The site on this target, a Roadblock/LAMTOR2 domain-containing protein from Zetaproteobacteria, asked a binder to handle charge and grease side by side. Aspartates sat close to hydrophobic side chains, both on a helix near the N-terminus and along a neighboring loop. Covering the nonpolar surface risked shutting those carboxylates away from water without giving them new hydrogen-bond partners.

Target sequence: MQQNTSIKLDIRLRSILEETCQQYGLRSLLLADHDGLPVCHAGEISHAGMAAIAPELIRVGNHAARLGEYDSITCIALILEDSHLMVLRDVEINGTPYVLALDTTSVPPRIKQVLNTLRDRIAEAMNAYS

Starting binder, a 113-residue nanobody: QVQLQESGGGLVQAGGSLRLSCAASGNISSFIAMGWYRQAPGKEREFVAAITLSGTTYYADSVKGRFTISRDNAKNTVYLQMNSLKPEDTAVYYCASTSSGYWGQGTQVTVSS

The predicted pose of the binder on its target:
């Protein structure tokens, strides 16, 4: 029964997502598993269901990149009606796949570093409270 | 490895209620979030509701206001209280936990008009 540790993890994850939203001016940020099950969020979530498709979009994007003689992609960005820009990336933390979904108005500068730092902070939290 | 056991499905008239249960055991990191998906015949599986260990809840728009997800952390059990059921809620309901990959037999909910 490790419920106190898991509750602390949930609170820590929420803090990480909130700080990231504040730092980069994101409308929202969602962490979900590879089936789209929401784990944690910051901001106002309006398109949570899109997280479930991110692994397939990333797989197709990587295929397209290889056909163009590139190695891989960093993320998928969708420009949506109503001025939303959704950035999707799959991440693996300790062998377990997750999805990051960012809702914003523009892609943050150095998006690869932003996503990697976010992944690493989430992983650190999961390791510390596991 | 995570093990999930769903229960509580059945046949109910439109406007009625059902409560689904899902008991979980296994790796604690898979219990960060738990929830429900459903799949109607000929349709893709869709998200219904989720709850985290701290009690944060998420709902599909189609069920907001009618369904309530809750969690008993001492028992690692998640409940889905389904009120004001409609024929379009008819589906097999699957319990899920964070990255478990478990899509066992599920529990059938049938709402008659």
């Amino acid at each position: 029964m490790q419920q106190n540790t898991s509750i602390k993890l949930d609170i820590r994850l929420r803090s990480i997502l909130e700080e990231t939203c504040q730092q980069y001016g994101l409308r929202s940020l969602l962490l979900a598993d590879h089936d789209g099950l929401p784990v944690c969020h910051a901001g106002e979530i309006s398109h949570a269901g899109m997280a479930a498709i991110a692994p397939e979009l990333i797989r197709v994007g990587n295929h397209a990149a290889r056909l163009g003689e590139y190695d891989s992609i960093t993320c998928i960005a969708l420009i949506l009606e109503d001025s939303h820009l959704m950035v999707l990336r799959d991440v693996e933390i300790n062998g377990t796949p997750y999805v990051l979904a960012l809702d914003t108005t523009s892609v943050p500068p150095r998006i690869k570093q932003v996503l990697n730092t976010l992944r690493d902070r989430i992983a650190e939290a999961m390791n510390a409270y596991s | 490895q995570v093990q999930l056991q769903e229960s509580g499905g059945g046949l109910v008239q439109a406007g009625g209620s059902l409560r689904l249960s899902c008991a979980a055991s296994g790796n604690i990191s898979s219990f960060i979030a738990m929830g429900w998906y459903r799949q109607a015949p000929g349709k893709e599986r869709e998200f219904v509701a989720a709850i985290t260990l701290s009690g944060t809840t998420y709902y599909a728009d189609s069920v907001k206001g009618r369904f309530t997800i809750s969690r008993d952390n001492a028992k690692n059990t998640v409940y889905l209280q389904m009120n004001s059921l409609k024929p379009e809620d008819t589906a097999v309901y699957y319990c899920a936990s964070t990255s478990s990959g478990y899509w066992g037999q599920g529990t059938q909910v049938t709402v008659s008009s």

Residues are numbered sequentially along each chain, not by an antibody scheme. All structures and outcomes here came from a model's predictions, and none from a lab measurement.

At the start, the nanobody's CDR1 and CDR2 loops reached the target helix at Ser6, Leu9 and Asp10. Its framework residues Tyr37, Phe47 and Trp103 lay against the target loop from Asp35 to Pro38. Each design was made from, and compared with, the best one so far, called the baseline.

## Design 1: T52H/S54D

The double CDR2 swap T52H/S54D ranked far lower than the starting nanobody. Thr52 had only grazed target Asp10 and Val39, while Ser54 had hydrogen-bonded to Asp10 through both backbone and side chain. The variant could not be placed with confidence. A carboxylate facing Asp10 may have been repelled, or histidine may have been too bulky, but the two effects were not separated.

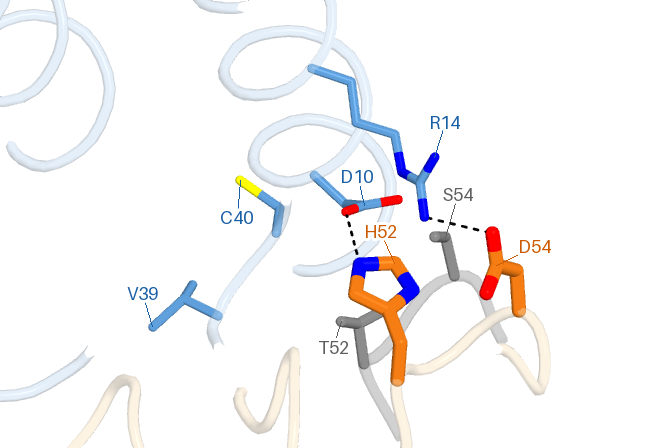
T52H/S54D near target Asp10, Arg14 and Val39, with old side chains in gray, new ones in orange and target residues in blue. Only one of the repeated predictions is pictured each time, with dashes for its possible hydrogen bonds; only those that persist from model to model count as bonds in the text.

## Design 2: L53F

With L53F, in CDR2, predicted binding was about unchanged. The phenylalanine rested on target Ser6 as the leucine had, so the larger ring found no new partner. Elsewhere, binder Thr52 settled against Asp10, and binder Ser99 lost its backbone hydrogen bond to Asp33. The baseline stayed.

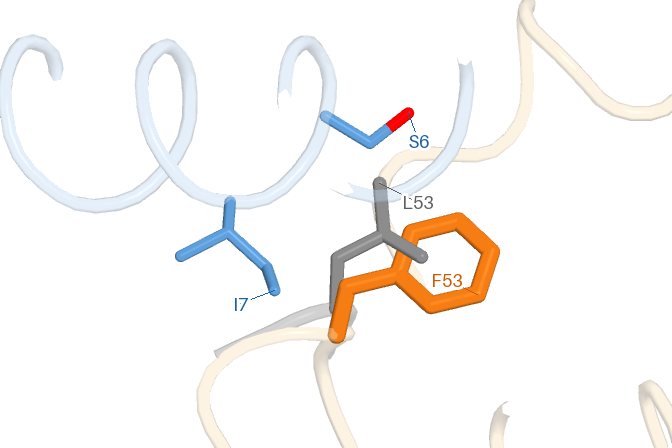
L53F beside target Ser6 and Ile7.

## Design 3: L53F/Y58H

Combining two CDR2 swaps as L53F/Y58H was computed to be highly unfavorable. Tyr58 had lain against target Pro38 and His41, hydrogen-bonding to both the backbone and side chain of His41. No reliable pose emerged for the variant. Since L53F alone had been neutral, Y58H was the likely cause, perhaps because the shorter histidine could not span those contacts.

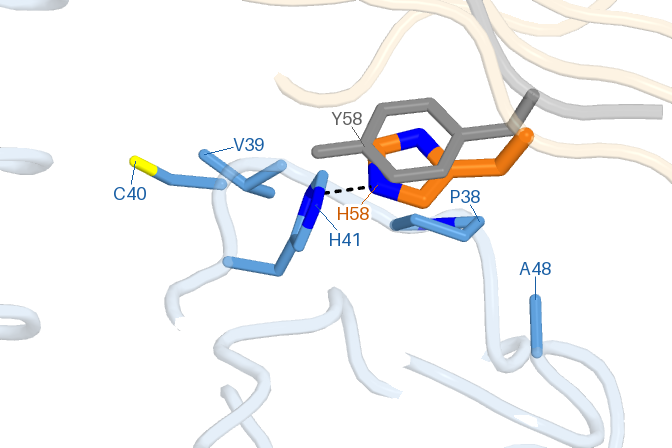
Y58H with target Pro38, Val39, Cys40 and His41.

## Design 4: S54T/S99N

S54T/S99N ranked higher and became the baseline. In CDR2, Thr54 kept a side-chain hydrogen bond to target Asp10 and added contact with Ile7, plausibly through its extra methyl, although the backbone bond to Asp10 went.

In CDR3, Asn99 retained serine's backbone bond to target Asp33. It also nestled against Asp33 and Thr96 and hydrogen-bonded to the backbones of His34 and Pro97, a natural role for an amide. Binder Ile32 lost contact with Leu9. This design alone could not divide the credit between the swaps.

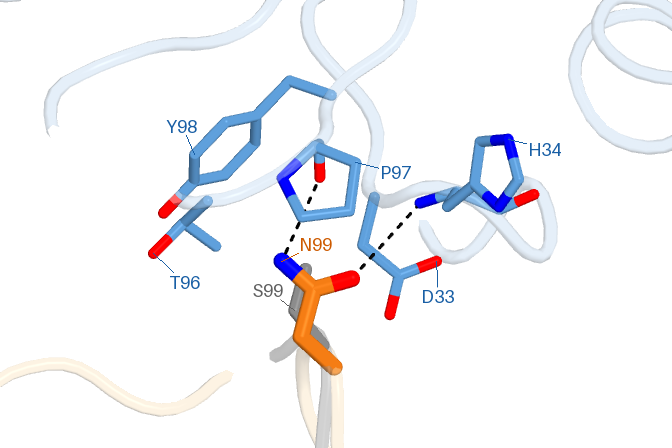
S99N among target Asp33, His34, Thr96, Pro97 and Tyr98.

## Design 5: S30T

The CDR1 swap S30T ranked level with the baseline and was dropped. Ser30 had just brushed target Ser6, and threonine made no lasting contact, suggesting that this position lay at the rim of the interface. Binder Asn99 lost its bond to the His34 backbone at no evident cost.

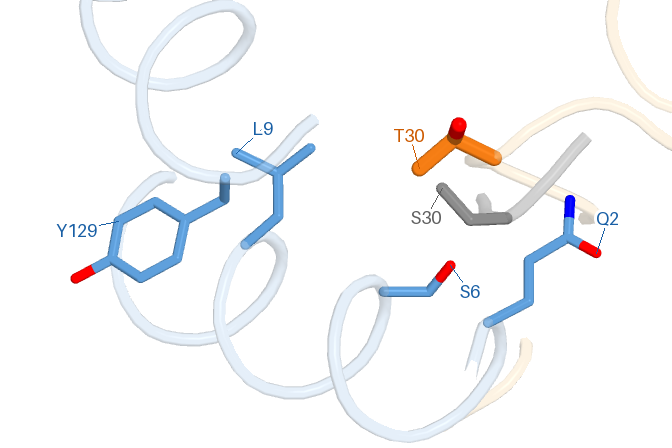
S30T near target Gln2, Ser6, Leu9 and Tyr129.

## Design 6: A33V/T52Y

Predicted binding was much weaker for A33V/T52Y. Ala33 in CDR1 had been in light contact with target Leu37 and Pro38, and Thr52 in CDR2 with Val39. Enlarging both left the model without a dependable pose. Light contact need not mean spare room, and either larger side chain may have crowded this hydrophobic stretch.

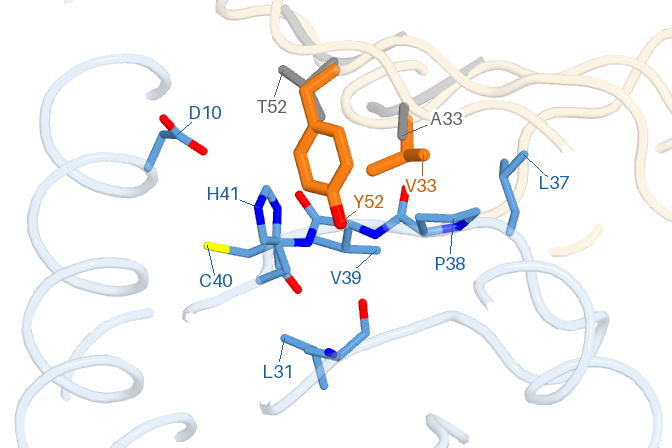
A33V/T52Y laid onto the earlier design's pose, with target Asp10, Leu37, Pro38 and Val39.

## Design 7: N99Q

Lengthening the CDR3 amide with N99Q was computed to be unfavorable. Asn99 had engaged target Asp33, His34, Thr96 and Pro97, whereas glutamine held no consistent contact with the target. The functional group was the same, so the extra methylene probably carried it past the backbone groups that asparagine had reached.

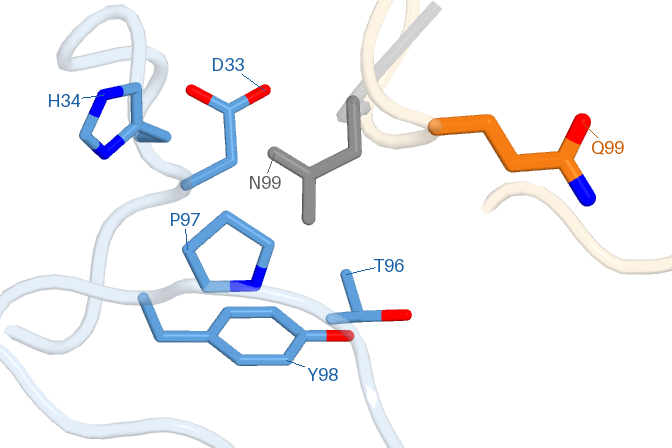
N99Q beside target Asp33, His34, Thr96 and Pro97.

## Design 8: I32L

I32L, in CDR1, left the ranking essentially where it was. In this baseline Ile32 had no persistent target contact, while leucine reached Ser6, Leu9 and Val39. The last two were suitable hydrophobic partners, and the contacts did not explain why no benefit followed. The baseline kept isoleucine.

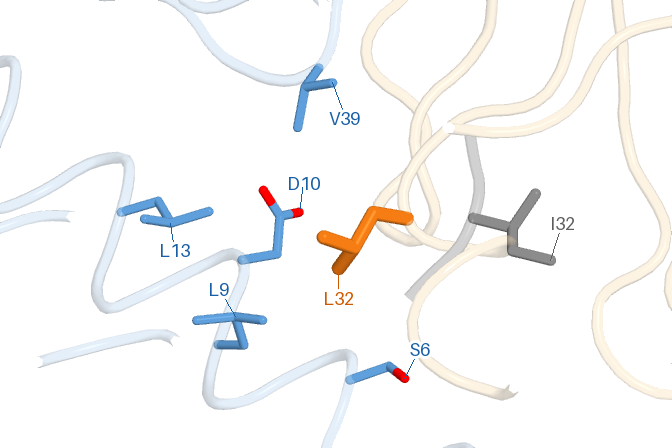
I32L with target Ser6, Leu9 and Val39.

## Design 9: S30L/S97M

The pair S30L/S97M was computed to be roughly neutral. Leu30 in CDR1 traded serine's faint contact with target Ser6 for packing against Leu9. Met97 in CDR3 only skimmed Asp33 and Leu37, as serine had. Binder Leu53 also picked up target Gln3 and Ile7, and Asn99 gained a hydrogen bond to Tyr98. The added contacts brought no clear advantage, and neither swap was kept.

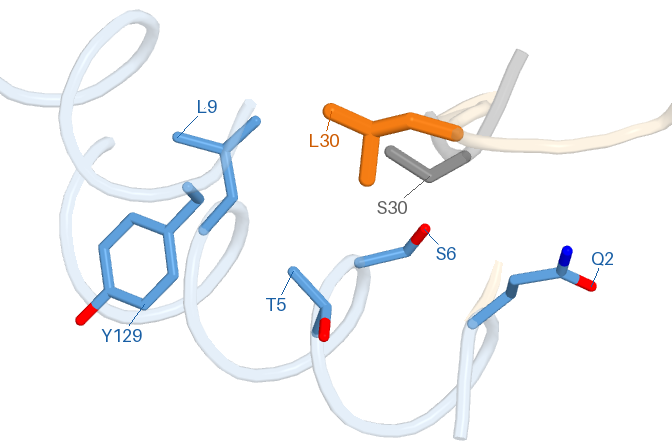
S30L near target Thr5, Ser6, Leu9 and Tyr129.

## Design 10: L53V

Predicted binding grew stronger with L53V, which joined S54T/S99N in the baseline. Valine sat against target Ser6 just as leucine had, and the only new contact was between framework Asn73 and target Gln3. A compact, beta-branched residue may have helped CDR2 settle against the helix. Phenylalanine had carried no penalty earlier, however, so size alone did not explain the gain.

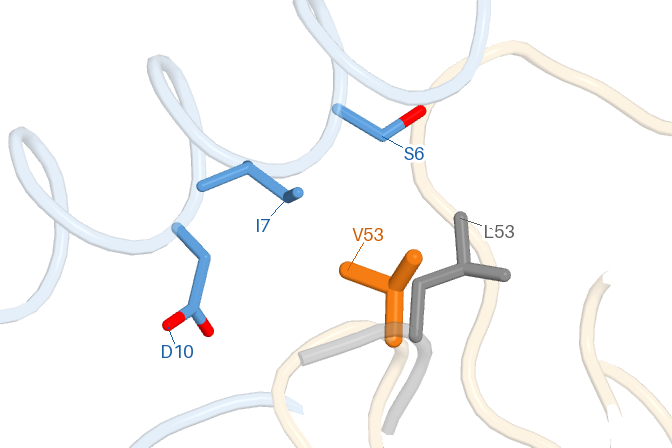
L53V beside target Ser6, Ile7 and Asp10.

## Design 11: T54Q

T54Q ranked lower. In the current baseline, Thr54 in CDR2 touched target Ile7 and Asp10 and hydrogen-bonded to both Asp10 and Arg14. Glutamine preserved the Ile7 and Asp10 contacts but lost the bond to Arg14. A short hydroxyl side chain, able to donate and accept, seemed to suit this acid and base pair better than a long, flexible amide.

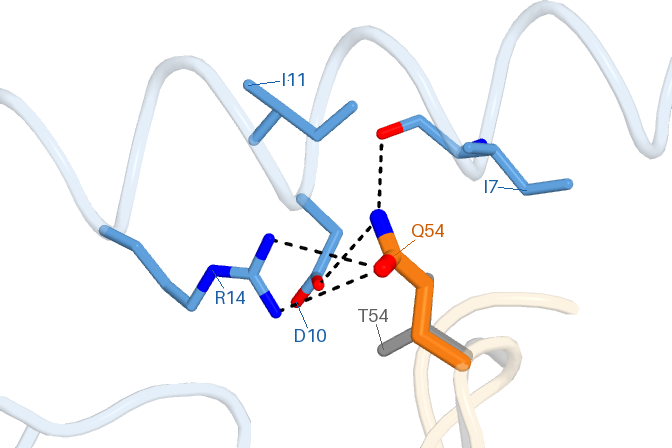
T54Q with target Ile7, Asp10 and Arg14.

## Design 12: A50I/T54K

Two CDR2 swaps, A50I/T54K, made predicted binding far weaker. Ala50 had fitted against target Leu37, and Thr54 against Ile7, Asp10 and Arg14, but the variant had no trustworthy pose. Lysine could in principle pair with Asp10, yet it would also bring positive charge near Arg14. Isoleucine may have been too large beside Leu37. Either swap could have been responsible.

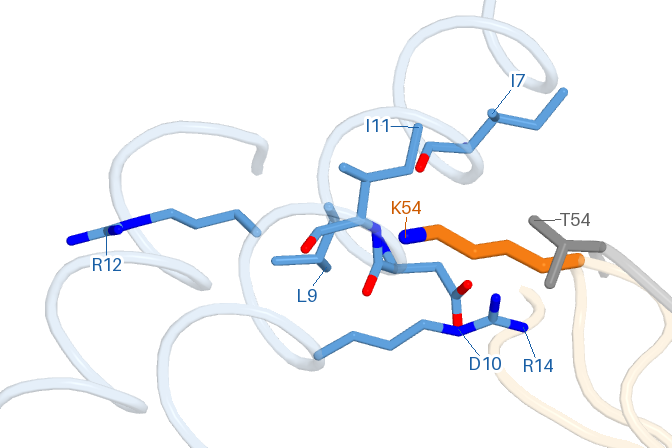
T54K laid onto the earlier design's pose, near target Ile7, Asp10 and Arg14.

## Design 13: S30L

On its own, S30L ranked about the same as the baseline and was not retained. Ser30 had made glancing contact with target Ser6 and Tyr129. Leucine found no stable partner, and its earlier contact with Leu9 did not recur. Binder Asn73 lost a backbone hydrogen bond to Gln3. Position 30 again appeared to care little about its side chain.

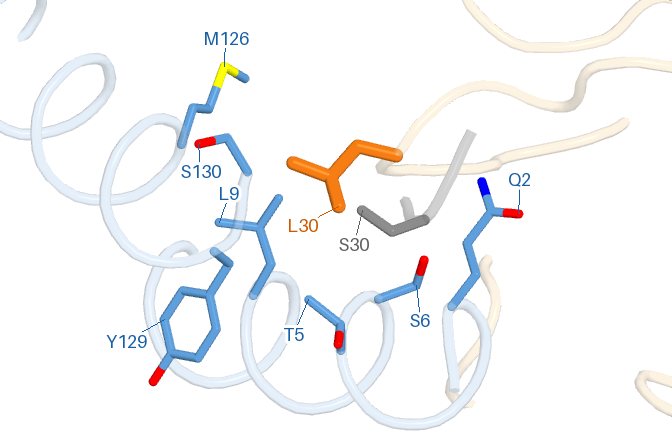
S30L near target Ser6, Leu9, Met126 and Tyr129.

## Design 14: S30G/Y58K

S30G/Y58K was computed to be strongly unfavorable, and the model could not settle on a pose. Ser30 had scarcely met the target, whereas Tyr58 had covered target Pro38 and His41 and hydrogen-bonded to His41. Lysine offered no flat ring for that surface, making it the likelier culprit. Glycine might also have loosened CDR1, and neither swap was tried alone.

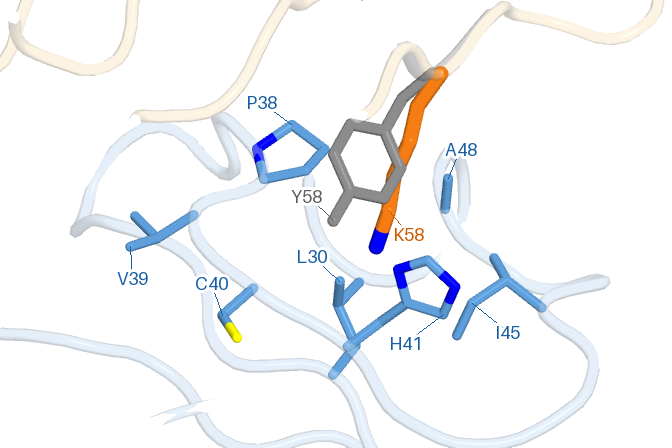
Y58K laid onto the earlier design's pose, with target Pro38, Cys40, His41 and Ala48.

## Design 15: N99S

Restoring the original serine through N99S weakened predicted binding. Asn99 had been lodged against target Asp33, His34 and Thr96, with hydrogen bonds to Asp33, His34 and Pro97. Serine sustained none of this. Binder Ser29 gained a backbone bond to target Ser6, while Asn73 lost its own to Gln3. This reversal isolated a contribution from Asn99, with serine apparently too short where glutamine had been too long.

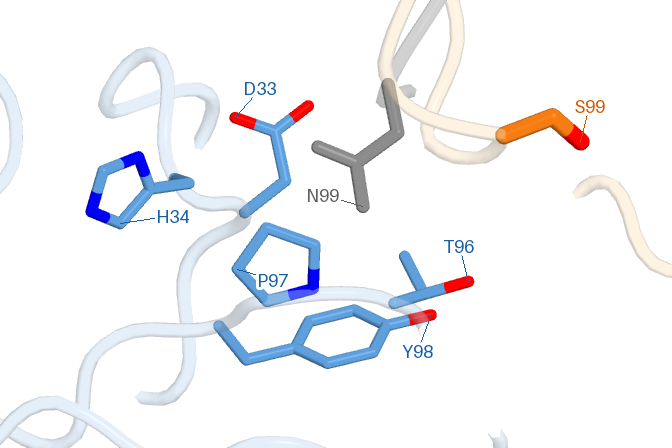
N99S among target Asp33, His34, Thr96 and Pro97.

## Design 16: I32L

Repeated on the baseline that carried Val53, I32L ranked higher and was kept. Ile32 had lacked a durable contact, while leucine, which branches farther from the backbone, met the hydrophobic target residues Leu9 and Val39. Binder Asn73 lost its backbone bond to Gln3. Leucine had reached both partners in design 8 without benefit, so the gain may have depended on Val53, though the contacts did not show how.

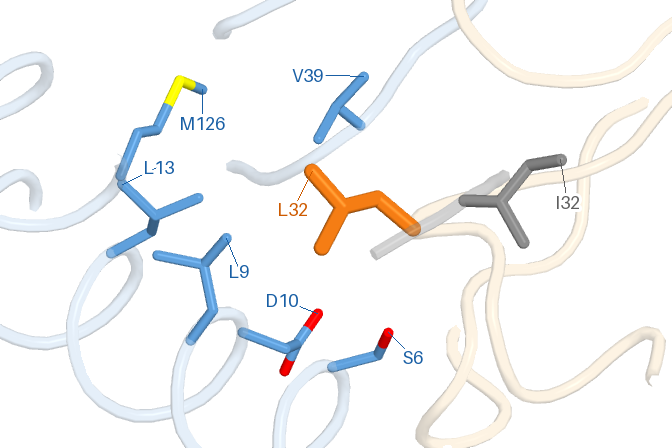
I32L with target Leu9, Leu13 and Val39.

## What the predictions favored

The best design overall carried I32L/L53V/S54T/S99N. It ranked far higher than the start, and its interface was predicted with confidence.

Final sequence: QVQLQESGGGLVQAGGSLRLSCAASGNISSFLAMGWYRQAPGKEREFVAAITVTGTTYYADSVKGRFTISRDNAKNTVYLQMNSLKPEDTAVYYCASTNSGYWGQGTQVTVSS

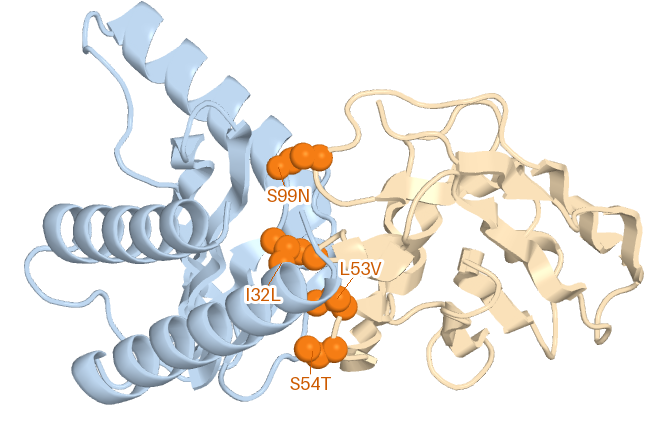
The whole final complex, with the target in pale blue, the binder in pale orange and the side chains that differ from the start as orange spheres.

Along the target helix, the predictions favored modest side chains of the right shape. Binder Leu32 bridged Leu9 and Val39, Val53 lay against Ser6, Ile7 and Asp10, and Thr54 offered a short hydroxyl to Asp10 while touching Ile7. At binder position 99 they favored asparagine over both serine and glutamine, with an amide that reached the backbones of target His34 and Pro97.

The target stretch from Asp35 to His41 was covered largely by aromatic residues. Binder Tyr37, Phe47 and Trp103 were never varied, so their importance was inferred only from contacts. Tyr58 supplied a ring and hydrogen bonds at Pro38 and His41, and both designs that replaced it ranked far lower. Binder Glu44 ended up near the like-charged target Glu56, a possible liability that went untested.

The predictions argued against more bulk at binder positions 33, 50 and 52, charge at 54 and loss of Tyr58, although all of that evidence came from paired swaps. Larger side chains at 30 and 97 gained nothing. Overall, they favored keeping the aromatic core and making small adjustments of length and branching around it.